# Nanobody side chains against a Pam3 gp18-like plug protein

The target is a Budviciaceae protein containing a cyanophage baseplate Pam3 plug gp18 domain, and the sequence may cover just one domain. The binder, a 117-residue nanobody, was modelled against a patch of strands and loops.

Target: MVQYIKIPLIAGQADQRLDVTLDGETFSLRVIWNELHGYWSMNVYQRNRELIISGVKLVKNIPLIARYNLKSPAGDFIFYDNNSGKERPDFDSLGNDHLLLYRNDNS

Starting nanobody: QVQLQESGGGLVQPGGSLRLSCAASGSVDNIYTMGWYRQAPGKQRELVAAIFYDGGTLYADSVKGRFTISRDNAKNTVYLQMNSLKPEDTAVYYCTAIDSYTGRRYWGQGTQVTVSS

Computed backbone of the complex, before any changes:
Amino acid sequence: MVQYIKIPLIAGQADQRLDVTLDGETFSLRVIWNELHGYWSMNVYQRNRELIISGVKLVKNIPLIARYNLKSPAGDFIFYDNNSGKERPDFDSLGNDHLLLYRNDNS
Amino acid sequence: QVQLQESGGGLVQPGGSLRLSCAASGSVDNIYTMGWYRQAPGKQRELVAAIFYDGGTLYADSVKGRFTISRDNAKNTVYLQMNSLKPEDTAVYYCTAIDSYTGRRYWGQGTQVTVSS
């Protein structure tokens, strides 16, 4: 049974980087607040810091990377609205309001 | 324009099981996410489980290993199998669905689950 895992983002940090294990491999994520346009974006890097994809806008409740047909990571992210009452994610979303999830296995 | 119809709640003893069902009707073509929230008196409504169109699931830590969410896409129906129920699971359980095109979230009317001796 495939479960989404929660990526542990930190509230109140406009630019954060973390290492995560996706599908048994280590990746690096950078999550960045675009202050000019008011949205979060994400870059995904391989373990060796080679860029896989950049500028993924964290739009709520839709698959974020499936359309790019990446070989690795092969799963997908969703920015799930945890009943926040907000029309769109905002700077404060990274606490409990919007959860960055990854589908653990896409066999 | 989505209506959610819940069923399956009731009174059960600790350690017992219940199965909740929720059928979606109306404009259901764009429903990517379905799930269950619960609300105990005096508490905020909290996530129990969600299931996405791709079959992936998300559970609250408090229910992992005891609850199982599943979805029948042909019937636009989501289920919550609740095993090993505890008194702290007592709440009104609400079905929810999200239209991915509009971003609108819909709620059912709620079904009471009571776990008591």

Numbering is sequential along each chain, without an antibody scheme. The target's site comprises strand residues D76, I78, Y80, D81, L99, L101 and R103, plus loop residues M1 to Y4, K60 to P63, N82 and N83. All complexes here were computed, so both structures and binding outcomes are predictions rather than measurements. Every change was made to the nanobody, on the running best.

## D54->S/R105->K

Predicted affinity declined sharply from the running best, still the starting design. D54 in CDR2 had formed a salt bridge with target R103 and a hydrogen bond with target Y4. R105 in CDR3 had hydrogen-bonded to target Y80 and the D81 backbone. Serine drops the negative charge and lysine lacks arginine's branched hydrogen-bonding tip, so either could explain why no reliable pose emerged.

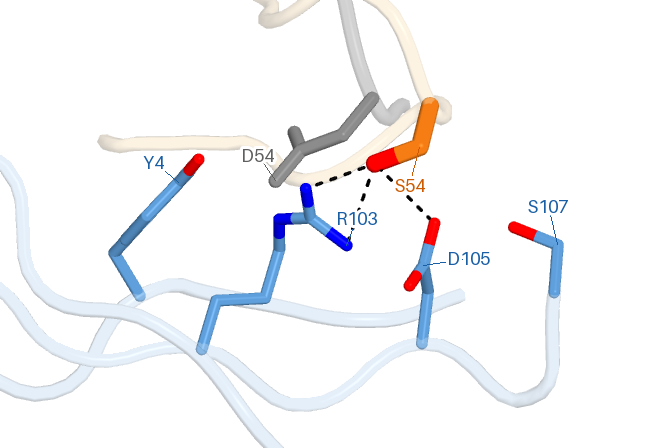
D54->S near target Y4 and R103, with the old side chain gray, the new one orange and target residues blue. In every panel, a dashed line is a polar contact in that particular model; the text follows the consensus of the predictions, so the two can differ.

## D54->Q/T57->K

The computed outcome was strongly negative for binding, and the placement was uncertain. Glutamine cannot keep the salt bridge at position 54. T57, also in CDR2, had paired its backbone with target V2 and Y4. Lysine could in principle do that too, but it favors strands less and adds positive charge.

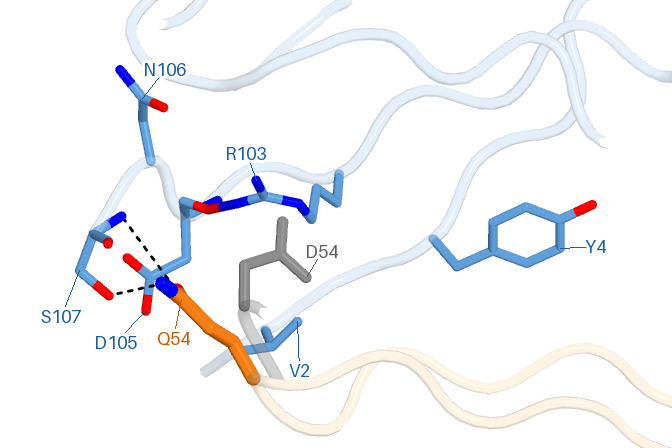
D54->Q beside target V2, Y4 and R103.

## D54->W/S100->R

Relative to the running best, this pair made the predicted interaction far weaker, with no dependable pose. S100 in CDR3 had only grazed target I62, while tryptophan put a bulky ring in place of the acid facing target R103. All three D54 replacements lost that charge, which suggests it matters, though none was tested alone.

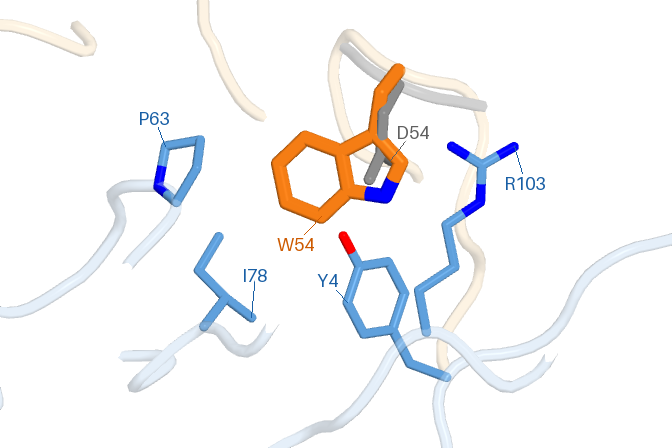
D54->W laid onto the earlier design's pose, with target Y4, P63, I78 and R103.

## G56->I

Modelled binding worsened greatly, and the nanobody found no convincing position. G56 in CDR2 had only brushed target V2, Y4 and R103, but it lies between D54 and T57. Isoleucine may not fit there, or may resist a backbone bend that glycine allows.

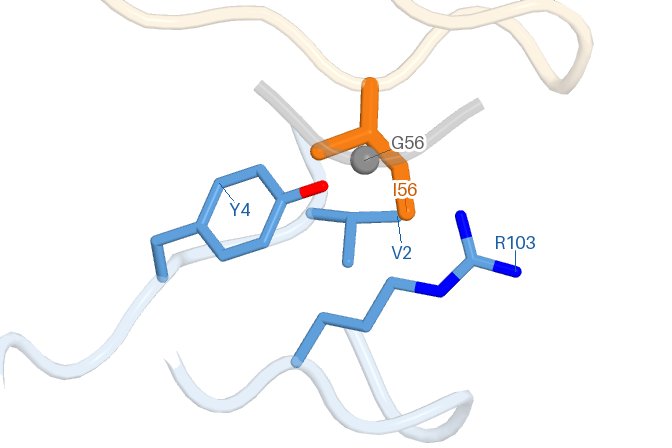
G56->I next to target V2, Y4 and R103.

## F52->H

This design was predicted to underperform the running best by a wide margin. F52 in CDR2 had nestled against target Y4, I78, Y80 and L101, a largely hydrophobic cluster. Histidine is smaller and more polar, so probably suits it poorly, although the new pose was too uncertain to inspect.

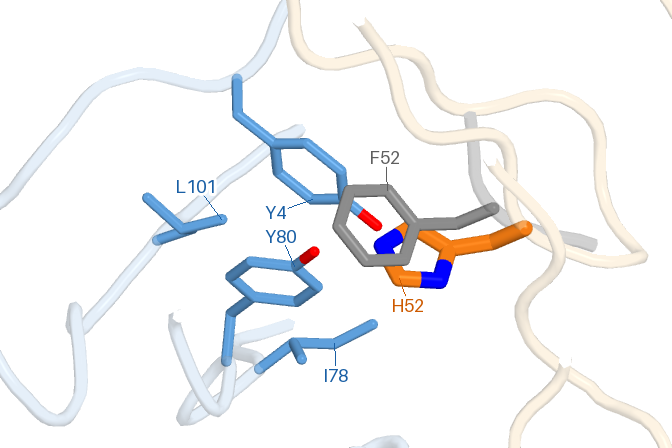
F52->H among target Y4, I78, Y80 and L101.

## F52->Y/Y59->M

The predicted interaction suffered badly, and no trustworthy complex formed. Tyrosine added a hydroxyl to the ring in that hydrophobic cluster, while methionine replaced the CDR2 ring that had rested on target Q3. This design could not separate the two effects.

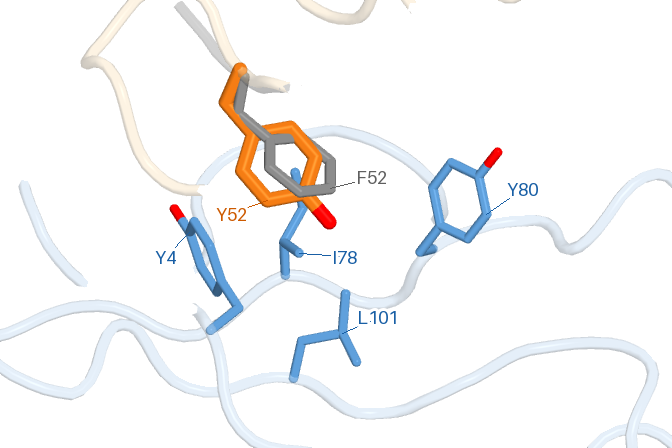
F52->Y placed on the earlier design's pose, with target Y4, I78, Y80 and L101.

## T33->V/A50->M

Computed affinity fell far below the running best, without a settled pose. T33 in CDR1 and A50 in CDR2 had both leaned on target Y80. Valine removes threonine's hydroxyl and methionine needs much more room than alanine, so lost polarity and crowding are both plausible causes.

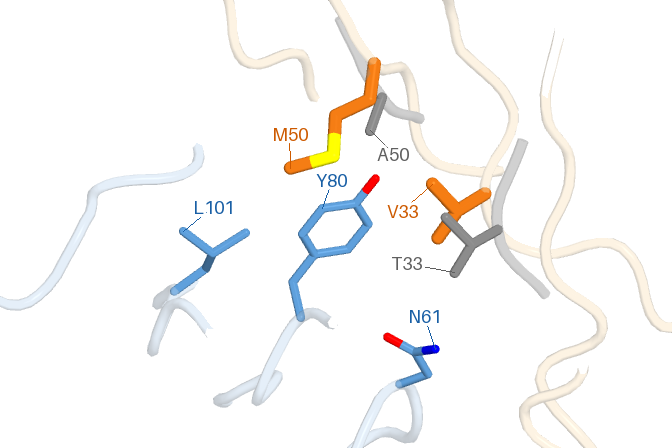
T33->V/A50->M with target N61, Y80 and L101.

## A50->D/G103->N

The prediction was heavily negative for binding, and the placement was unreliable. Aspartate introduced a charge where alanine had met target Y80, which could be costly to bury. The nanobody's G103 in CDR3 had made only glancing contact with target K60, and asparagine's share of the loss is unknown.

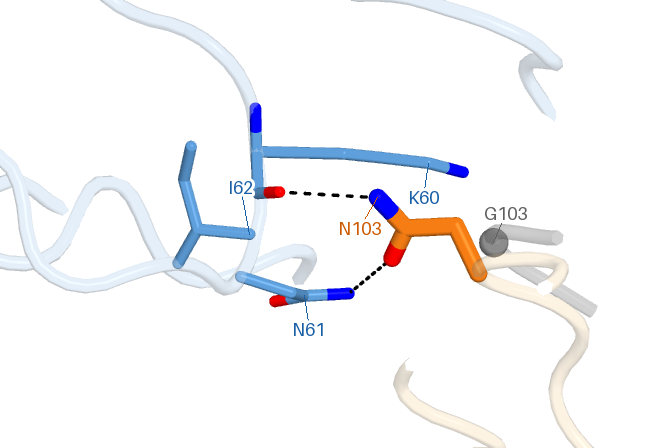
G103->N near target K60, N61 and I62.

## V28->I/G103->Q

These changes made the predicted interaction stronger, and both were carried forward. Position 28 in CDR1 had no lasting target contact before or after. Q103, unlike glycine, lay against target K60 and hydrogen-bonded to its backbone and to N61. A long, neutral amide suits such a polar loop and is the likelier cause, though it was not isolated. Elsewhere, the nanobody's R105 gained packing on target N83, and its A50 lost touch with target Y80.

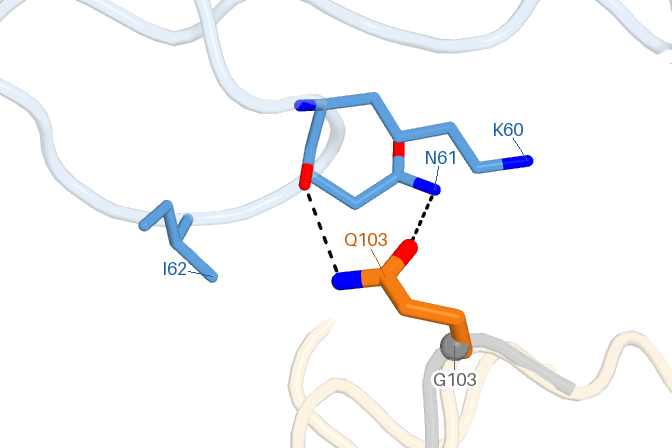
G103->Q alongside target K60, N61 and I62.

## T33->W/Q103->Y

Predicted binding worsened drastically against the new running best, leaving no credible pose. Tryptophan may have been too large for threonine's spot against target Y80. Tyrosine, meanwhile, removed the amide that had bonded to target K60 and N61.

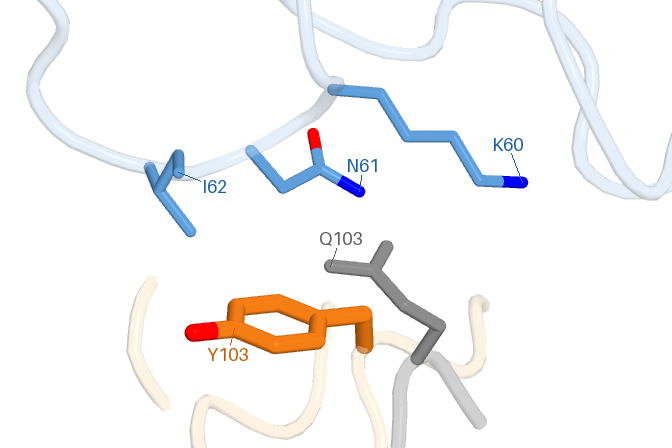
Q103->Y with target K60, N61 and I62.

## G55->E

This design outperformed the running best in the prediction and replaced it. Position 55 in CDR2 only skimmed target V2, whether as glycine or glutamate, so its direct contacts do not explain the gain. Nearby T57 regained a hydrogen bond to the target's V2 backbone, perhaps reflecting a small shift in the loop.

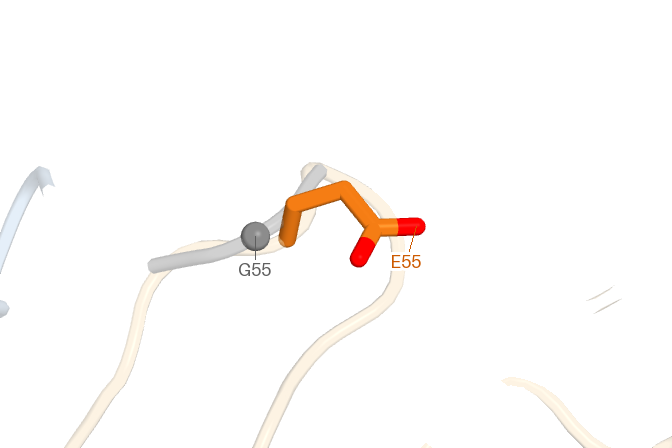
G55->E, with no target residue close enough to be drawn.

## Q103->N/R105->F

The modelled interaction suffered heavily. N103 still touched target K60 but lost the hydrogen bonds to K60 and N61, as might be expected of a shorter amide. F105 lay against target D81 and N83 but could not reproduce arginine's bonds to Y80 and the D81 backbone. T57's regained bond also vanished. Packing alone seemed a poor substitute for these polar contacts.

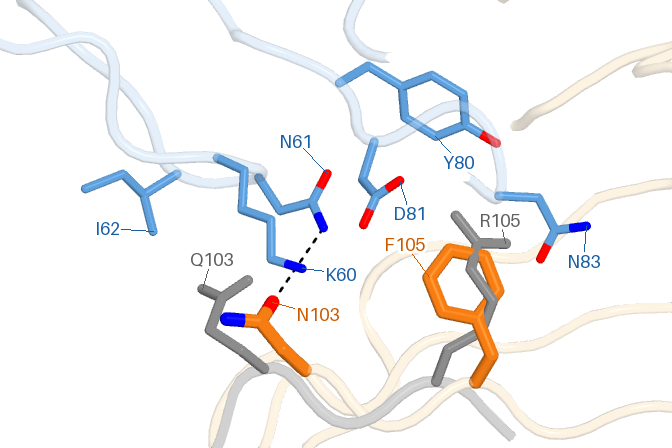
Q103->N/R105->F with target K60, N61, I62, Y80, D81 and N83.

## F52->Y

Predicted affinity dropped steeply from the running best, and the pose became uncertain. With tyrosine now tested alone, one added hydroxyl was enough. Together with the histidine result, this suggests that the cluster of target Y4, I78, Y80 and L101 prefers an entirely nonpolar ring.

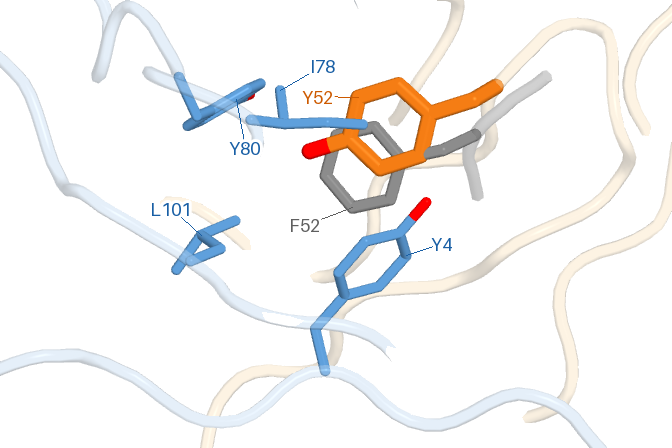
F52->Y surrounded by target Y4, I78, Y80 and L101.

## Y59->V/I98->P

The computed result was markedly negative for binding. V59 gave up tyrosine's contact with target Q3, and P98 in CDR3 hardly reached target N61, where isoleucine had packed. T57's extra bond to the target's V2 backbone and R105's bond to target Y80 disappeared too. Shorter side chains, or proline's constraint on the loop, may have loosened the fit.

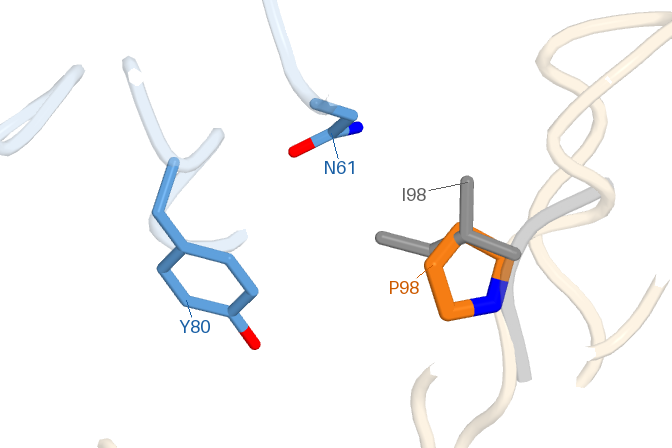
I98->P near target N61 and Y80.

## I31->F/Y32->F

Relative to the running best, this CDR1 pair strengthened the predicted interaction, and both changes were kept. Position 31 had no persistent target contact either way. Y32 had none by this stage, but F32 settled against target N61, I62 and I78. Shedding the hydroxyl plausibly let the ring approach those isoleucines, although F31 may have contributed.

The nanobody's I51 also gained contact with target M1, and its Q103 bonded to the N61 backbone. Its Y53 left target I78, its I98 left target N61, and T57's extra bond was lost, so that bond was apparently dispensable.

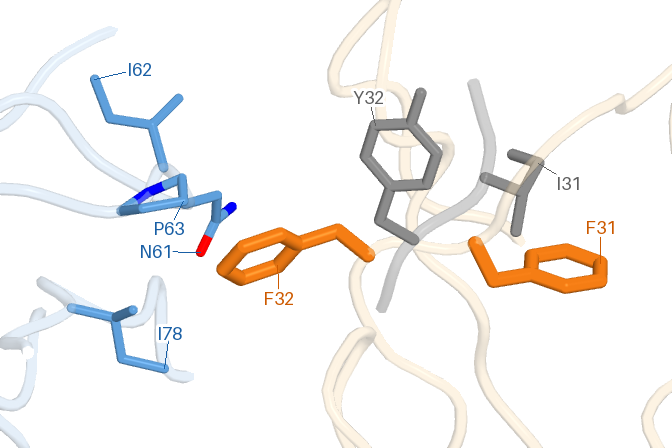
I31->F/Y32->F with target N61, I62, P63 and I78.

## F32->L/Y53->V

Predicted binding worsened, so the running best stood. L32 kept contact with target N61 but not I62 or I78. V53 in CDR2 lost tyrosine's packing on target P63, and the nanobody's T33 came away from target Y80. The smaller side chains probably covered this surface less well.

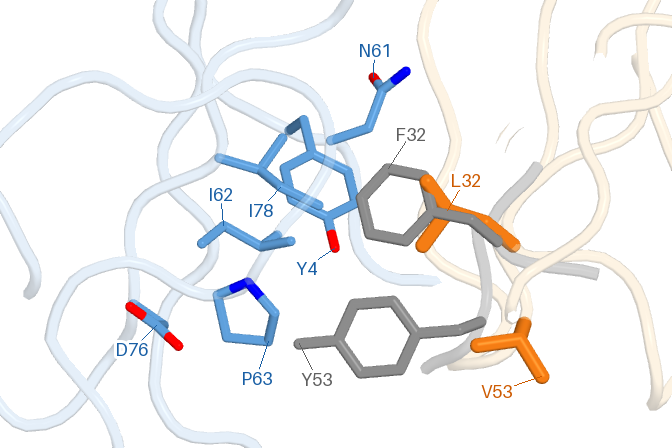
F32->L/Y53->V with target Y4, N61, I62, P63, D76 and I78.

## What this target wants from a binder

The best design carried V28->I/I31->F/Y32->F/G55->E/G103->Q. It had a confidently modelled interface and was predicted to bind far better than the start.

Final nanobody: QVQLQESGGGLVQPGGSLRLSCAASGSIDNFFTMGWYRQAPGKQRELVAAIFYDEGTLYADSVKGRFTISRDNAKNTVYLQMNSLKPEDTAVYYCTAIDSYTQRRYWGQGTQVTVSS

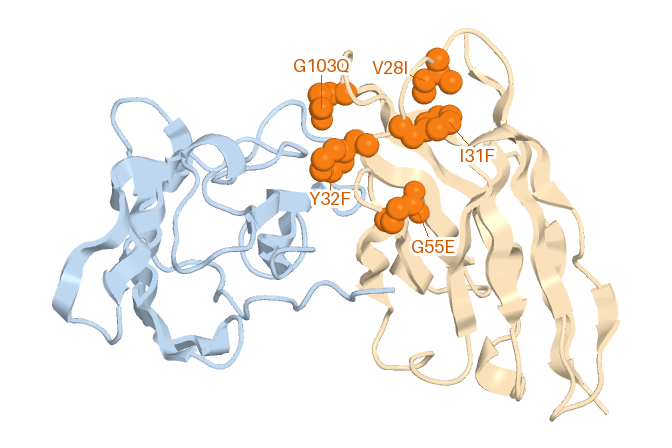
The final complex, with the target pale blue, the nanobody pale orange and side chains that differ from the start as orange spheres.

In CDR2, the predictions favor phenylalanine at 52 against target Y4, I78, Y80 and L101, and glycine at 56, both supported by single changes. So is glutamate at 55, though its role is unclear. Paired changes point to aspartate at 54 facing target R103, and to retaining Y53 on target P63, T57 along the target's N-terminal backbone and Y59 on target Q3.

Elsewhere, they favor a nonpolar ring at 32 reaching target I62 and I78, glutamine at 103 bonding to the target's K60–N61 loop, and arginine at 105 engaging target Y80 and D81. Framework Y37, bonded to target Y80 and N82, and W107, against target N83, were never varied.

The predictions argue most directly against polar rings at 52 and bulk at 56. More tentatively, they disfavor losing the charge at 54, enlarging 33 or 50, placing proline at 98, and trading the hydrogen-bonding side chains at 103 and 105 for shorter or aromatic ones.